The target was an acetate–CoA ligase family protein from a Micrarchaeota archaeon. Its binding site lay across several strands and their neighbouring loops and helices, where hydrophobic side chains and glycines sat among charged residues.

Target sequence, possibly one domain of the protein: MLLGYEETKKLLHRHGIALAEGFYCKTVEEVLKKSKTLQGPWVLKVVGGGVLHKTEKKLIALDLYDFEHLYHAAQRLEKNVITCGLQGGECGFLLQKELKGVELIIGGKEDAVFGKTILFGSGGVMVELFKDFSTRVCPINAGDAREMIGETKSSVFFSKEGFRSRKASKEKIVELLLKTSRLLKKETQVKELDFNPVIADGRNAWVVDAKITVD

The binder was a nanobody, a single antibody domain whose framework supports the loops CDR1, CDR2 and CDR3.

Starting sequence: DVQLVESGGGLVQAGGSLRVSCAASGRSFRLNAMGWFRQAPGKEREFVAAIILWFGSTYYADSVKGRFTISRDSAKNTVYLQMNSLKPEDTAVYYCAAIRGGTQIRDFSEEEFAYWGQGTQVTVSS

Modelled complex:
């Protein structure tokens, strides 16, 4: 069973995991109202039980720099819910502040042989095209987390100088990996966890999209 | 450290099928991938198939696509290679191999695999 947005938010908060600031909204009117309290630029996406991986691109809007962009995006997504055959389902909008930084992933799952396991990888197409990831059995310590980071090509972003004007805090990613490992060990009901993307800059790391599957 | 043990090799007629298996023991939880290479007499060892343990993604050499299937038994840390529609040119020693965690996977070249089994002979008679 996939956790809903509010349940996910509570679980991550219990483990001190920073989730990107956002609001779940049932209507376009709520999106516009909440946007007044959330600094843009924004990301708007449709979330809910009927949203499939193959339809996700039709159900997300990025780079929303002002209220006009947001309004038109919300209307477009509302129409696309109908076009994708999702009307009558339990769907809503997730309005989030668009964050900039290095894109990473953190995964977790129960392995029949090893128990709880954790993955770190480069975000976006890097993990899929170049198989750029590392794995460990939970629990991990700080040394394990540092090794996991160093084993990927994303390690270039964690140097003192960064890479091509992009830099990520190793300390924040180590901290996030440790918290995620602890979550996986303590929450026995969690079968699969996917933080994709995790956005990191020189000072912070945020989980932007989290999919958590429980018994 | 990690030990890989192959089994299931043998003699089979052309057009037949055979399944080989590879059991991993030791610190196998630190593996990114497992796969198979083969070496025919007088030839260099060549990649056959691999599976990414986290994602379950499978990869095949062009010469075996559609005929061979690699799979993993999640309950037994064991990888299988189901070989169908076998041809005499499939005759080789088949080696199980594994990629250690921390190794980047690019093209499944031999250099990426840190652990190797002893091999199992597959002979396809015409």
């Amino acid at each position: 069973m996939l956790l809903g947005y509010e349940e996910t938010k509570k679980l991550l908060h219990r483990h001190g995991i920073a989730l990107a600031e956002g609001f779940y909204c049932k209507t376009v009117e709520e999106v516009l109202k909440k946007s007044k309290t959330l600094q843009g630029p924004w990301v708007l996406k449709v979330v809910g039980g009927g949203v499939l991986h193959k339809t996700e691109k039709k159900l997300i809007a990025l780079d929303l720099y002002d209220f006009e962009h947001l309004y038109h995006a919300a209307q477009r997504l509302e129409k696309n819910v109908i076009t994708c055959g999702l009307q009558g389902g339990e769907c809503g909008f997730l309005l989030q502040k668009e964050l900039k930084g290095v894109e990473l992933i953190i995964g977790g799952k129960e392995d029949a042989v090893f128990g709880k396991t954790i993955l770190f990888g480069s975000g976006g197409v890097m993990v899929e095209l170049f198989k750029d990831f590392s794995t460990r059995v939970c629990p991990i310590n700080a040394g394990d987390a540092r090794e996991m980071i160093g084993e990927t090509k994303s390690s270039v972003f964690f140097s003192k100088e960064g890479f091509r004007s992009r830099k990520a805090s190793k300390e924040k990613i180590v901290e996030l990996l440790l918290k995620t490992s602890r979550l996986l060990k303590k929450e026995t009901q969690v079968k699969e966890l996917d933080f994709n993307p995790v956005i990191a800059d020189g000072r912070n790391a945020w989980v932007v999209d989290a999919k958590i599957t429980v018994d | 450290d990690v030990q890989l043990v192959e089994s299931g090799g043998g003699l089979v007629q052309a057009g037949g099928s055979l399944r080989v298996s590879c059991a991993a023991s030791g610190r196998s939880f630190r593996l990114n991938a497992m796969g198979w290479f083969r070496q025919a007499p007088g030839k260099e060892r060549e990649f056959v198939a691999a599976i990414i343990l986290w994602f379950g993604s499978t990869y095949y050499a062009d010469s075996v696509k559609g005929r061979f299937t690699i799979s993993r038994d999640s309950a037994k840390n064991t990888v299988y290679l189901q070989m169908n529609s076998l041809k005499p040119e499939d005759t080789a020693v088949y080696y199980c191999a594994a990629i250690r965690g921390g190794t980047q996977i690019r093209d499944f070249s031999e250099e990426e695999f840190a652990y190797w089994g002893q091999g199992t002979q597959v002979t396809v008679s015409s």

All structures and effects on binding described here came from a structure prediction model, not from laboratory measurement. Residues are numbered sequentially along each chain, not by an antibody scheme. Each trial made a substitution in the baseline, the best design up to that point, and was judged against it.

## Trial 1: Trp54 to Asn

Trp54, in CDR2, lay against the target's Gly107, Gly108, Lys109, Thr117, Ile118, Leu119 and Thr135, with a backbone hydrogen bond to Lys109. Substituting Asn was predicted to weaken binding greatly, and the nanobody could no longer be placed reliably. Glycines leave room on a strand's surface, and a small polar amide probably could not fill it as the broad indole ring had.

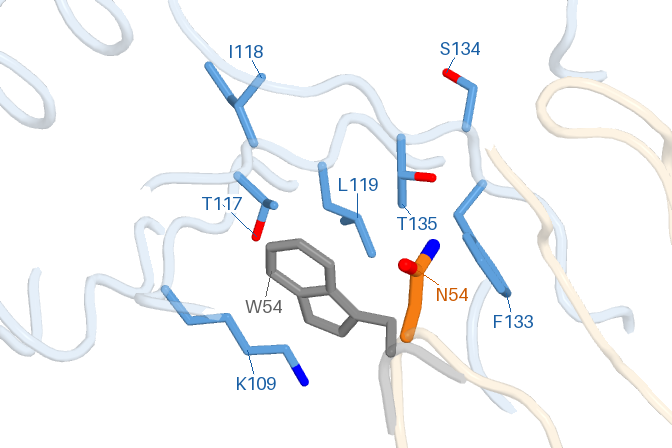
Trp54 (gray) to Asn (orange), overlaid on the baseline pose, with target residues including Lys109, Leu119 and Thr135 in blue. Throughout, dashed lines are the polar contacts of just the one model drawn; the text counts only contacts that most of the models share.

## Trial 2: Ile52 to Trp

Ile52, also in CDR2, touched the target's Lys131 and Phe133. With Trp there, predicted binding weakened sharply. No dependable pose emerged, perhaps because the ring system was too bulky for the space.

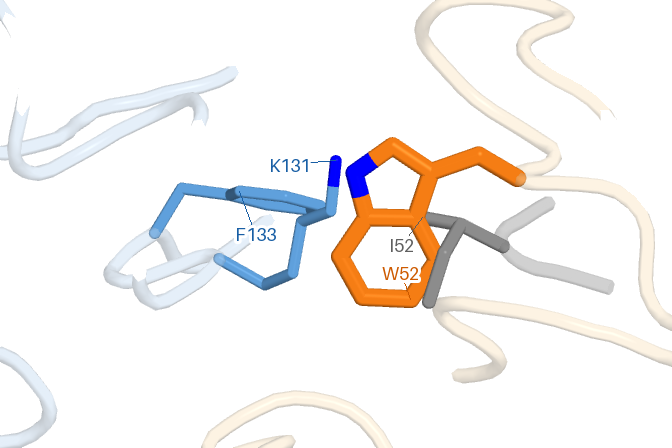
Ile52 to Trp, beside target Lys131 and Phe133.

## Trial 3: Arg30 to Lys

Arg30, in CDR1, had no consistent target contact in the starting design. Lys was predicted to weaken binding and left the pose uncertain. The positive charge was preserved, and the baseline's contacts did not explain the loss.

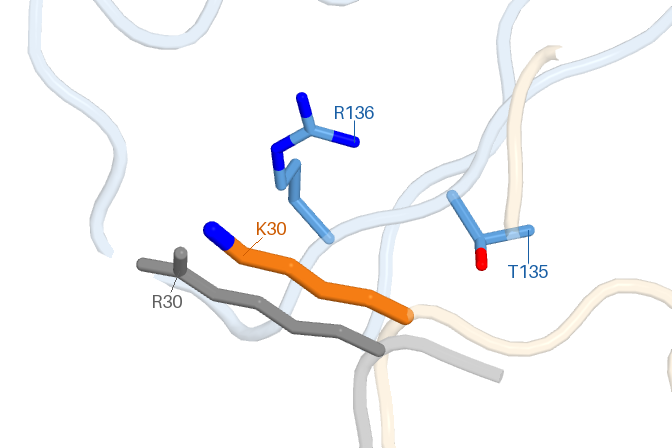
Arg30 to Lys, near target Thr135 and Arg136.

## Trial 4: Trp54 to Met

Met offered a flexible hydrophobic chain in place of the ring covering the target's Gly107, Gly108 and Leu119. The model predicted much weaker binding and found no convincing arrangement for the complex. Hydrophobic character alone was apparently insufficient here.

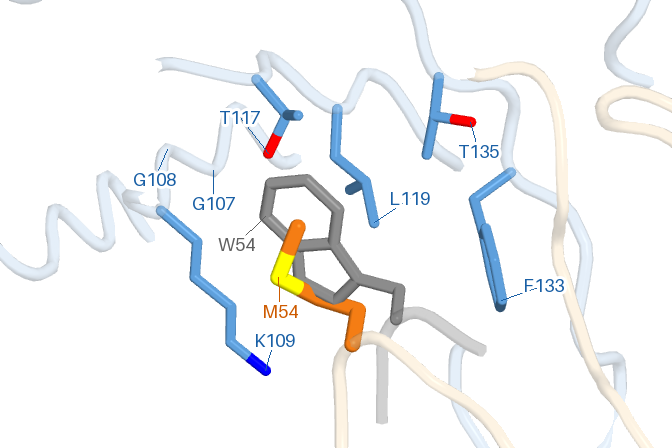
Trp54 to Met, with target Gly107, Gly108, Lys109 and Leu119.

## Trial 5: Gly101 to Lys

Gly101, in CDR3, only grazed the target's Glu151. Lys was predicted to weaken binding severely, despite the opposite charge nearby. The resulting pose was unreliable; the loop may have needed glycine's small size or backbone freedom.

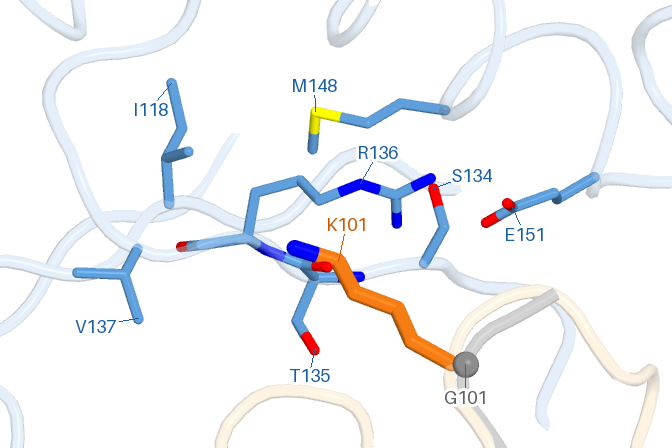
Gly101 to Lys, overlaid on the baseline pose near target Thr135, Arg136 and Glu151.

## Trial 6: Gly101 to Gln

Gln put an uncharged polar side chain at the same position beside the target's Glu151. Predicted binding weakened, though less than with Lys, and the placement was again doubtful. This suggested that charge was not the whole problem.

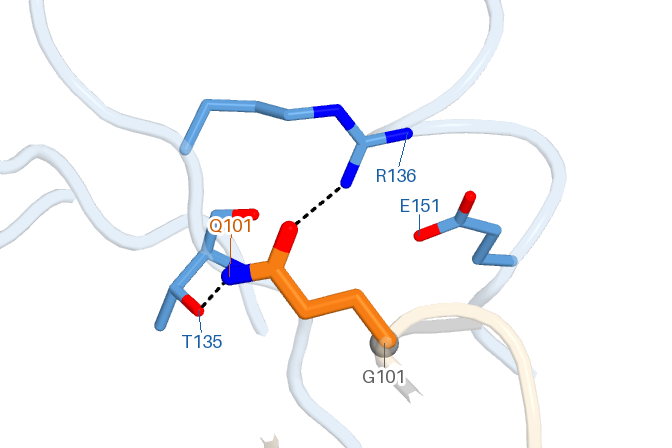
Gly101 to Gln, with target Thr135, Arg136 and Glu151.

## Trial 7: Ile52 to Gln

This substitution exchanged the branched hydrocarbon against the target's Lys131 and Phe133 for a polar side chain of similar size. It was predicted to weaken binding greatly and gave no trustworthy pose. Together with the Trp result, it implied a need for both modest size and hydrophobicity.

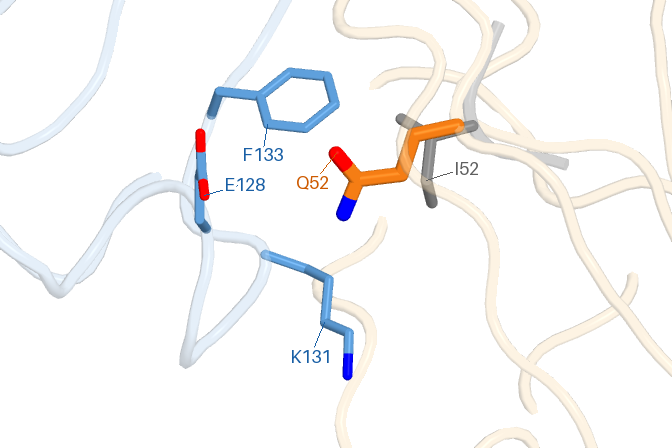
Ile52 to Gln, near target Glu128, Lys131 and Phe133.

## Trial 8: Trp54 to Glu

Glu brought a negative charge to where Trp54 met the target's Lys109 and the surrounding strands. The prediction was for weaker binding, with no settled pose. Loss of the ring was again the likely cause, although the contacts did not show why Glu cost less than Asn or Met.

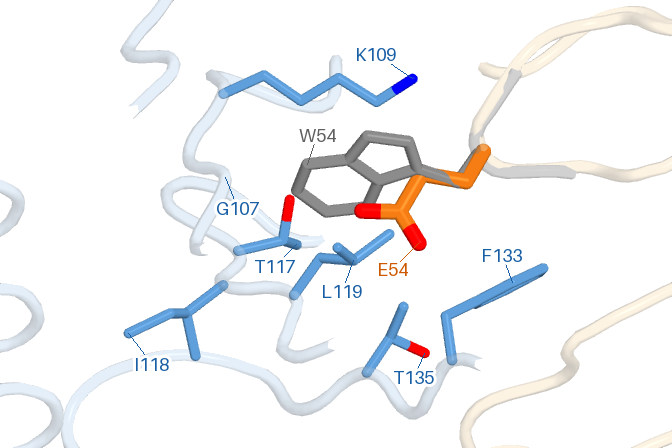
Trp54 to Glu, overlaid on the baseline pose by target Gly107, Lys109 and Leu119.

## Trial 9: Gln104 to Leu

Gln104, in CDR3, rested against the target's Lys153. Leu was predicted to strengthen binding, and this variant replaced the starting design as the baseline. Leu104 kept that contact and also reached the target's Met126, Phe130 and Asp132, probably because a nonpolar side chain suited the methionine and phenylalanine. Elsewhere, the binder's Arg106 came to lie against target Phe130, and its Tyr59 traded packing against target Lys131 for a hydrogen bond.

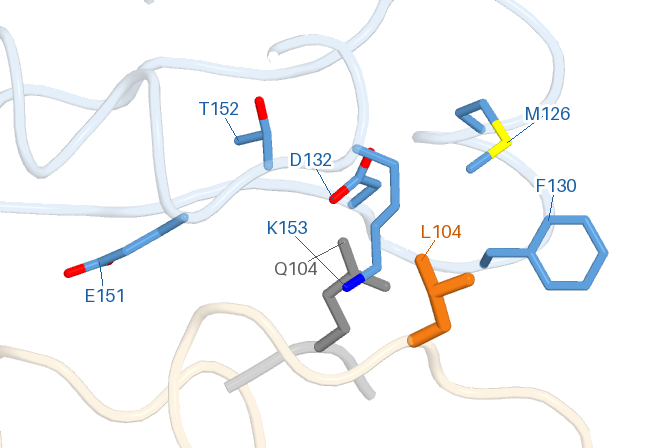
Gln104 to Leu, among target Met126, Phe130, Asp132 and Lys153.

## Trial 10: Phe29 to Tyr

In the new baseline, Phe29 of CDR1 contacted the target's Phe114, Arg136 and Val137 and made a backbone hydrogen bond to Thr135. Tyr strengthened predicted binding and was carried forward. It kept the same contacts, while the binder's framework residue Asn77 regained a contact with target Phe114 seen in the starting design. The added hydroxyl had no evident partner, so the reason for the gain remained unclear.

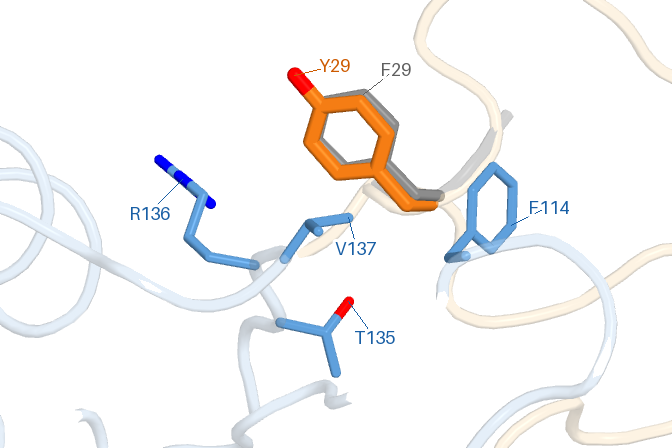
Phe29 to Tyr, with target Phe114, Thr135, Arg136 and Val137.

## Trial 11: Gly101 to Tyr

Gly101 now brushed the target's Phe133 as well as Glu151. Placing Tyr there was predicted to weaken binding drastically, and no reliable pose remained. Charged, polar and aromatic replacements had all fared worse, consistent with a tight space or a loop shape that depended on glycine.

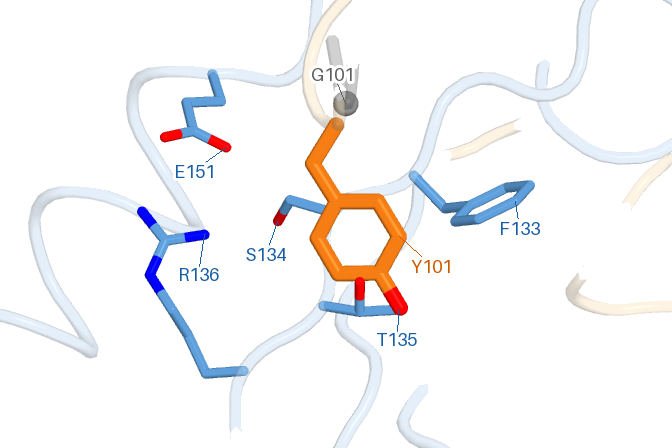
Gly101 to Tyr, overlaid on the baseline pose near target Phe133, Arg136 and Glu151.

## Trial 12: Arg106 to Asn

Arg106, in CDR3, leaned on the target's Phe130. Shortening it to Asn greatly weakened predicted binding. Asn106 lost that contact and only skimmed target Lys131, suggesting that arginine's reach to the aromatic ring mattered.

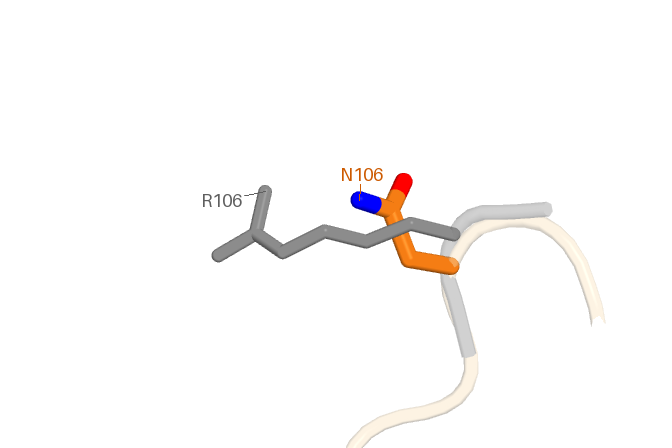
Arg106 to Asn, with the baseline binder overlaid on the new pose and no target residue near enough to draw.

## Trial 13: Phe55 to Trp

Phe55, in CDR2, sat on a hydrophobic patch formed by the target's Leu119, Val127 and Phe133. Binding was predicted to strengthen with Trp, which joined the baseline. Trp55 retained those contacts and added target Ile105, so the larger ring probably covered the patch more fully.

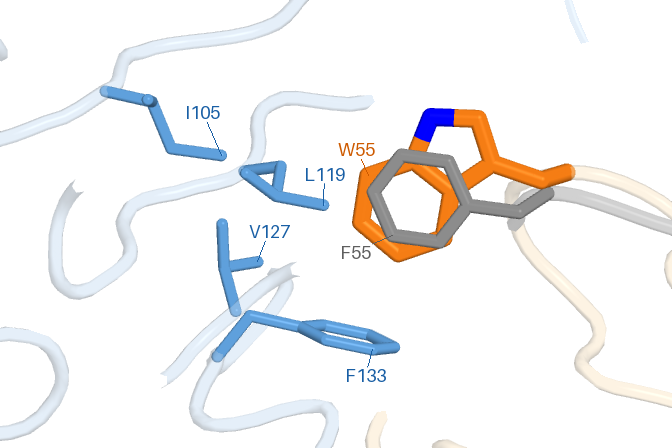
Phe55 to Trp, with target Ile105, Leu119, Val127 and Phe133.

## Trial 14: Trp54 to Phe

Trp54 held its original strand contacts and by now also touched target Phe133. Phe, a smaller aromatic residue, was predicted to weaken binding greatly. It kept the target's Gly107, Gly108, Lys109 and Leu119, along with the backbone hydrogen bond, but lost Thr117, Ile118, Phe133 and Thr135. The full breadth of the indole seemed necessary to span this surface.

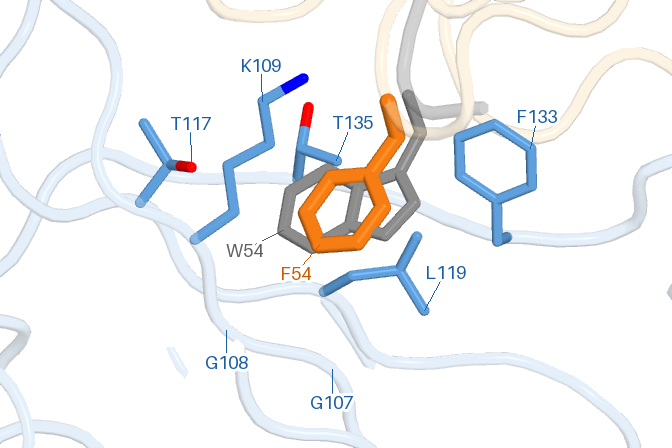
Trp54 to Phe, with target Gly107, Gly108, Thr117, Phe133 and Thr135.

## Trial 15: Tyr29 to Arg

Tyr29 lay against the target's Phe114, Arg136 and Val137. With Arg, the model predicted far weaker binding and could not position the nanobody with confidence. Lost aromatic packing and repulsion from target Arg136 were both plausible causes.

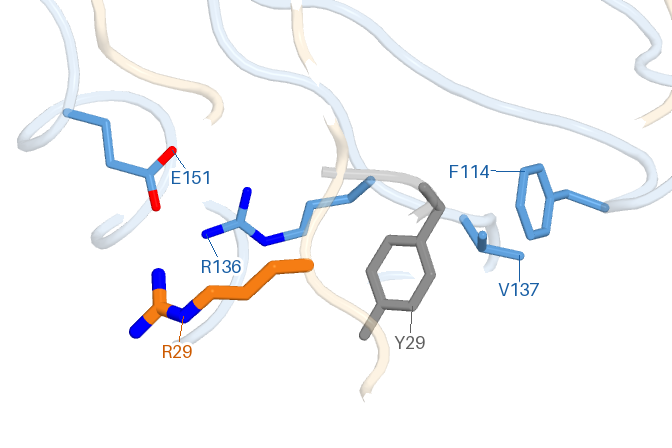
Tyr29 to Arg, overlaid on the baseline pose by target Phe114, Arg136 and Val137.

## Trial 16: Arg30 to His

By this stage Arg30 formed a salt bridge with target Glu147 and lay against target Arg136 despite their like charges. His was predicted to weaken binding sharply. It still touched Arg136, without the charge conflict, but lost the salt bridge, which probably mattered more. Since Lys had also fared worse earlier, arginine's length and shape may have counted alongside its charge.

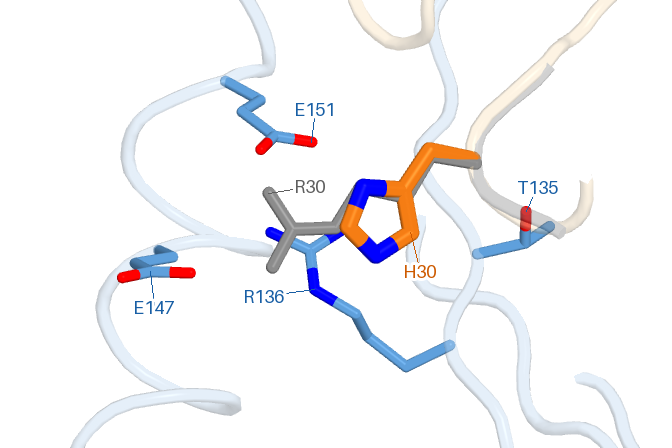
Arg30 to His, near target Arg136, Glu147 and Glu151.

## The resulting design and its lessons

The best design came from trial 13 and combined Gln104 to Leu, Phe29 to Tyr and Phe55 to Trp. It was predicted to bind much more strongly than the starting design, with a confidently modelled interface.

Final sequence: DVQLVESGGGLVQAGGSLRVSCAASGRSYRLNAMGWFRQAPGKEREFVAAIILWWGSTYYADSVKGRFTISRDSAKNTVYLQMNSLKPEDTAVYYCAAIRGGTLIRDFSEEEFAYWGQGTQVTVSS

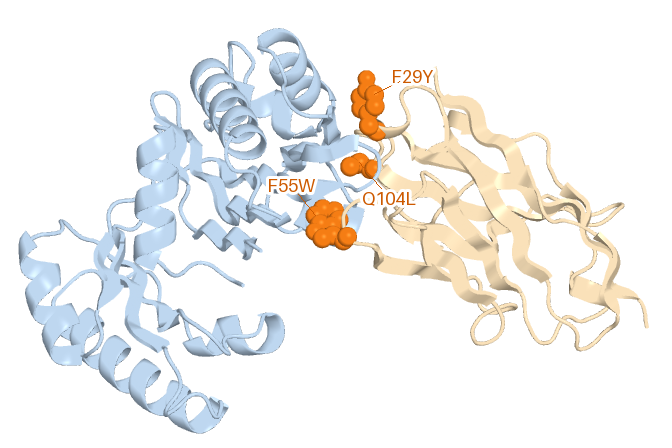
The final complex, with the target pale blue, the binder pale orange and the substituted side chains as orange spheres.

The predictions favored broad aromatic coverage of the target's strands by CDR2: Trp54 over target Gly107 and Gly108, Trp55 on the adjacent hydrophobic patch, and a compact, nonpolar Ile52 against target Lys131 and Phe133. In CDR1 they favored an aromatic residue at 29, preferably Tyr, and Arg30 within reach of target Glu147. In CDR3 they favored Gly101, with hydrophobic Leu104 and long Arg106 meeting target Phe130.

Untested positions also supported the modelled interface. The binder's Asn32 and Gly102 hydrogen-bonded to the backbone of target Phe133, its Ile105 did so with target Phe130, and its Arg72 formed a salt bridge with target Asp111.

By these predictions, the changes to avoid were smaller side chains at 54, bulky or polar ones at 52, added bulk at 101, a positive charge at 29, and shorter replacements for the arginines at 30 and 106.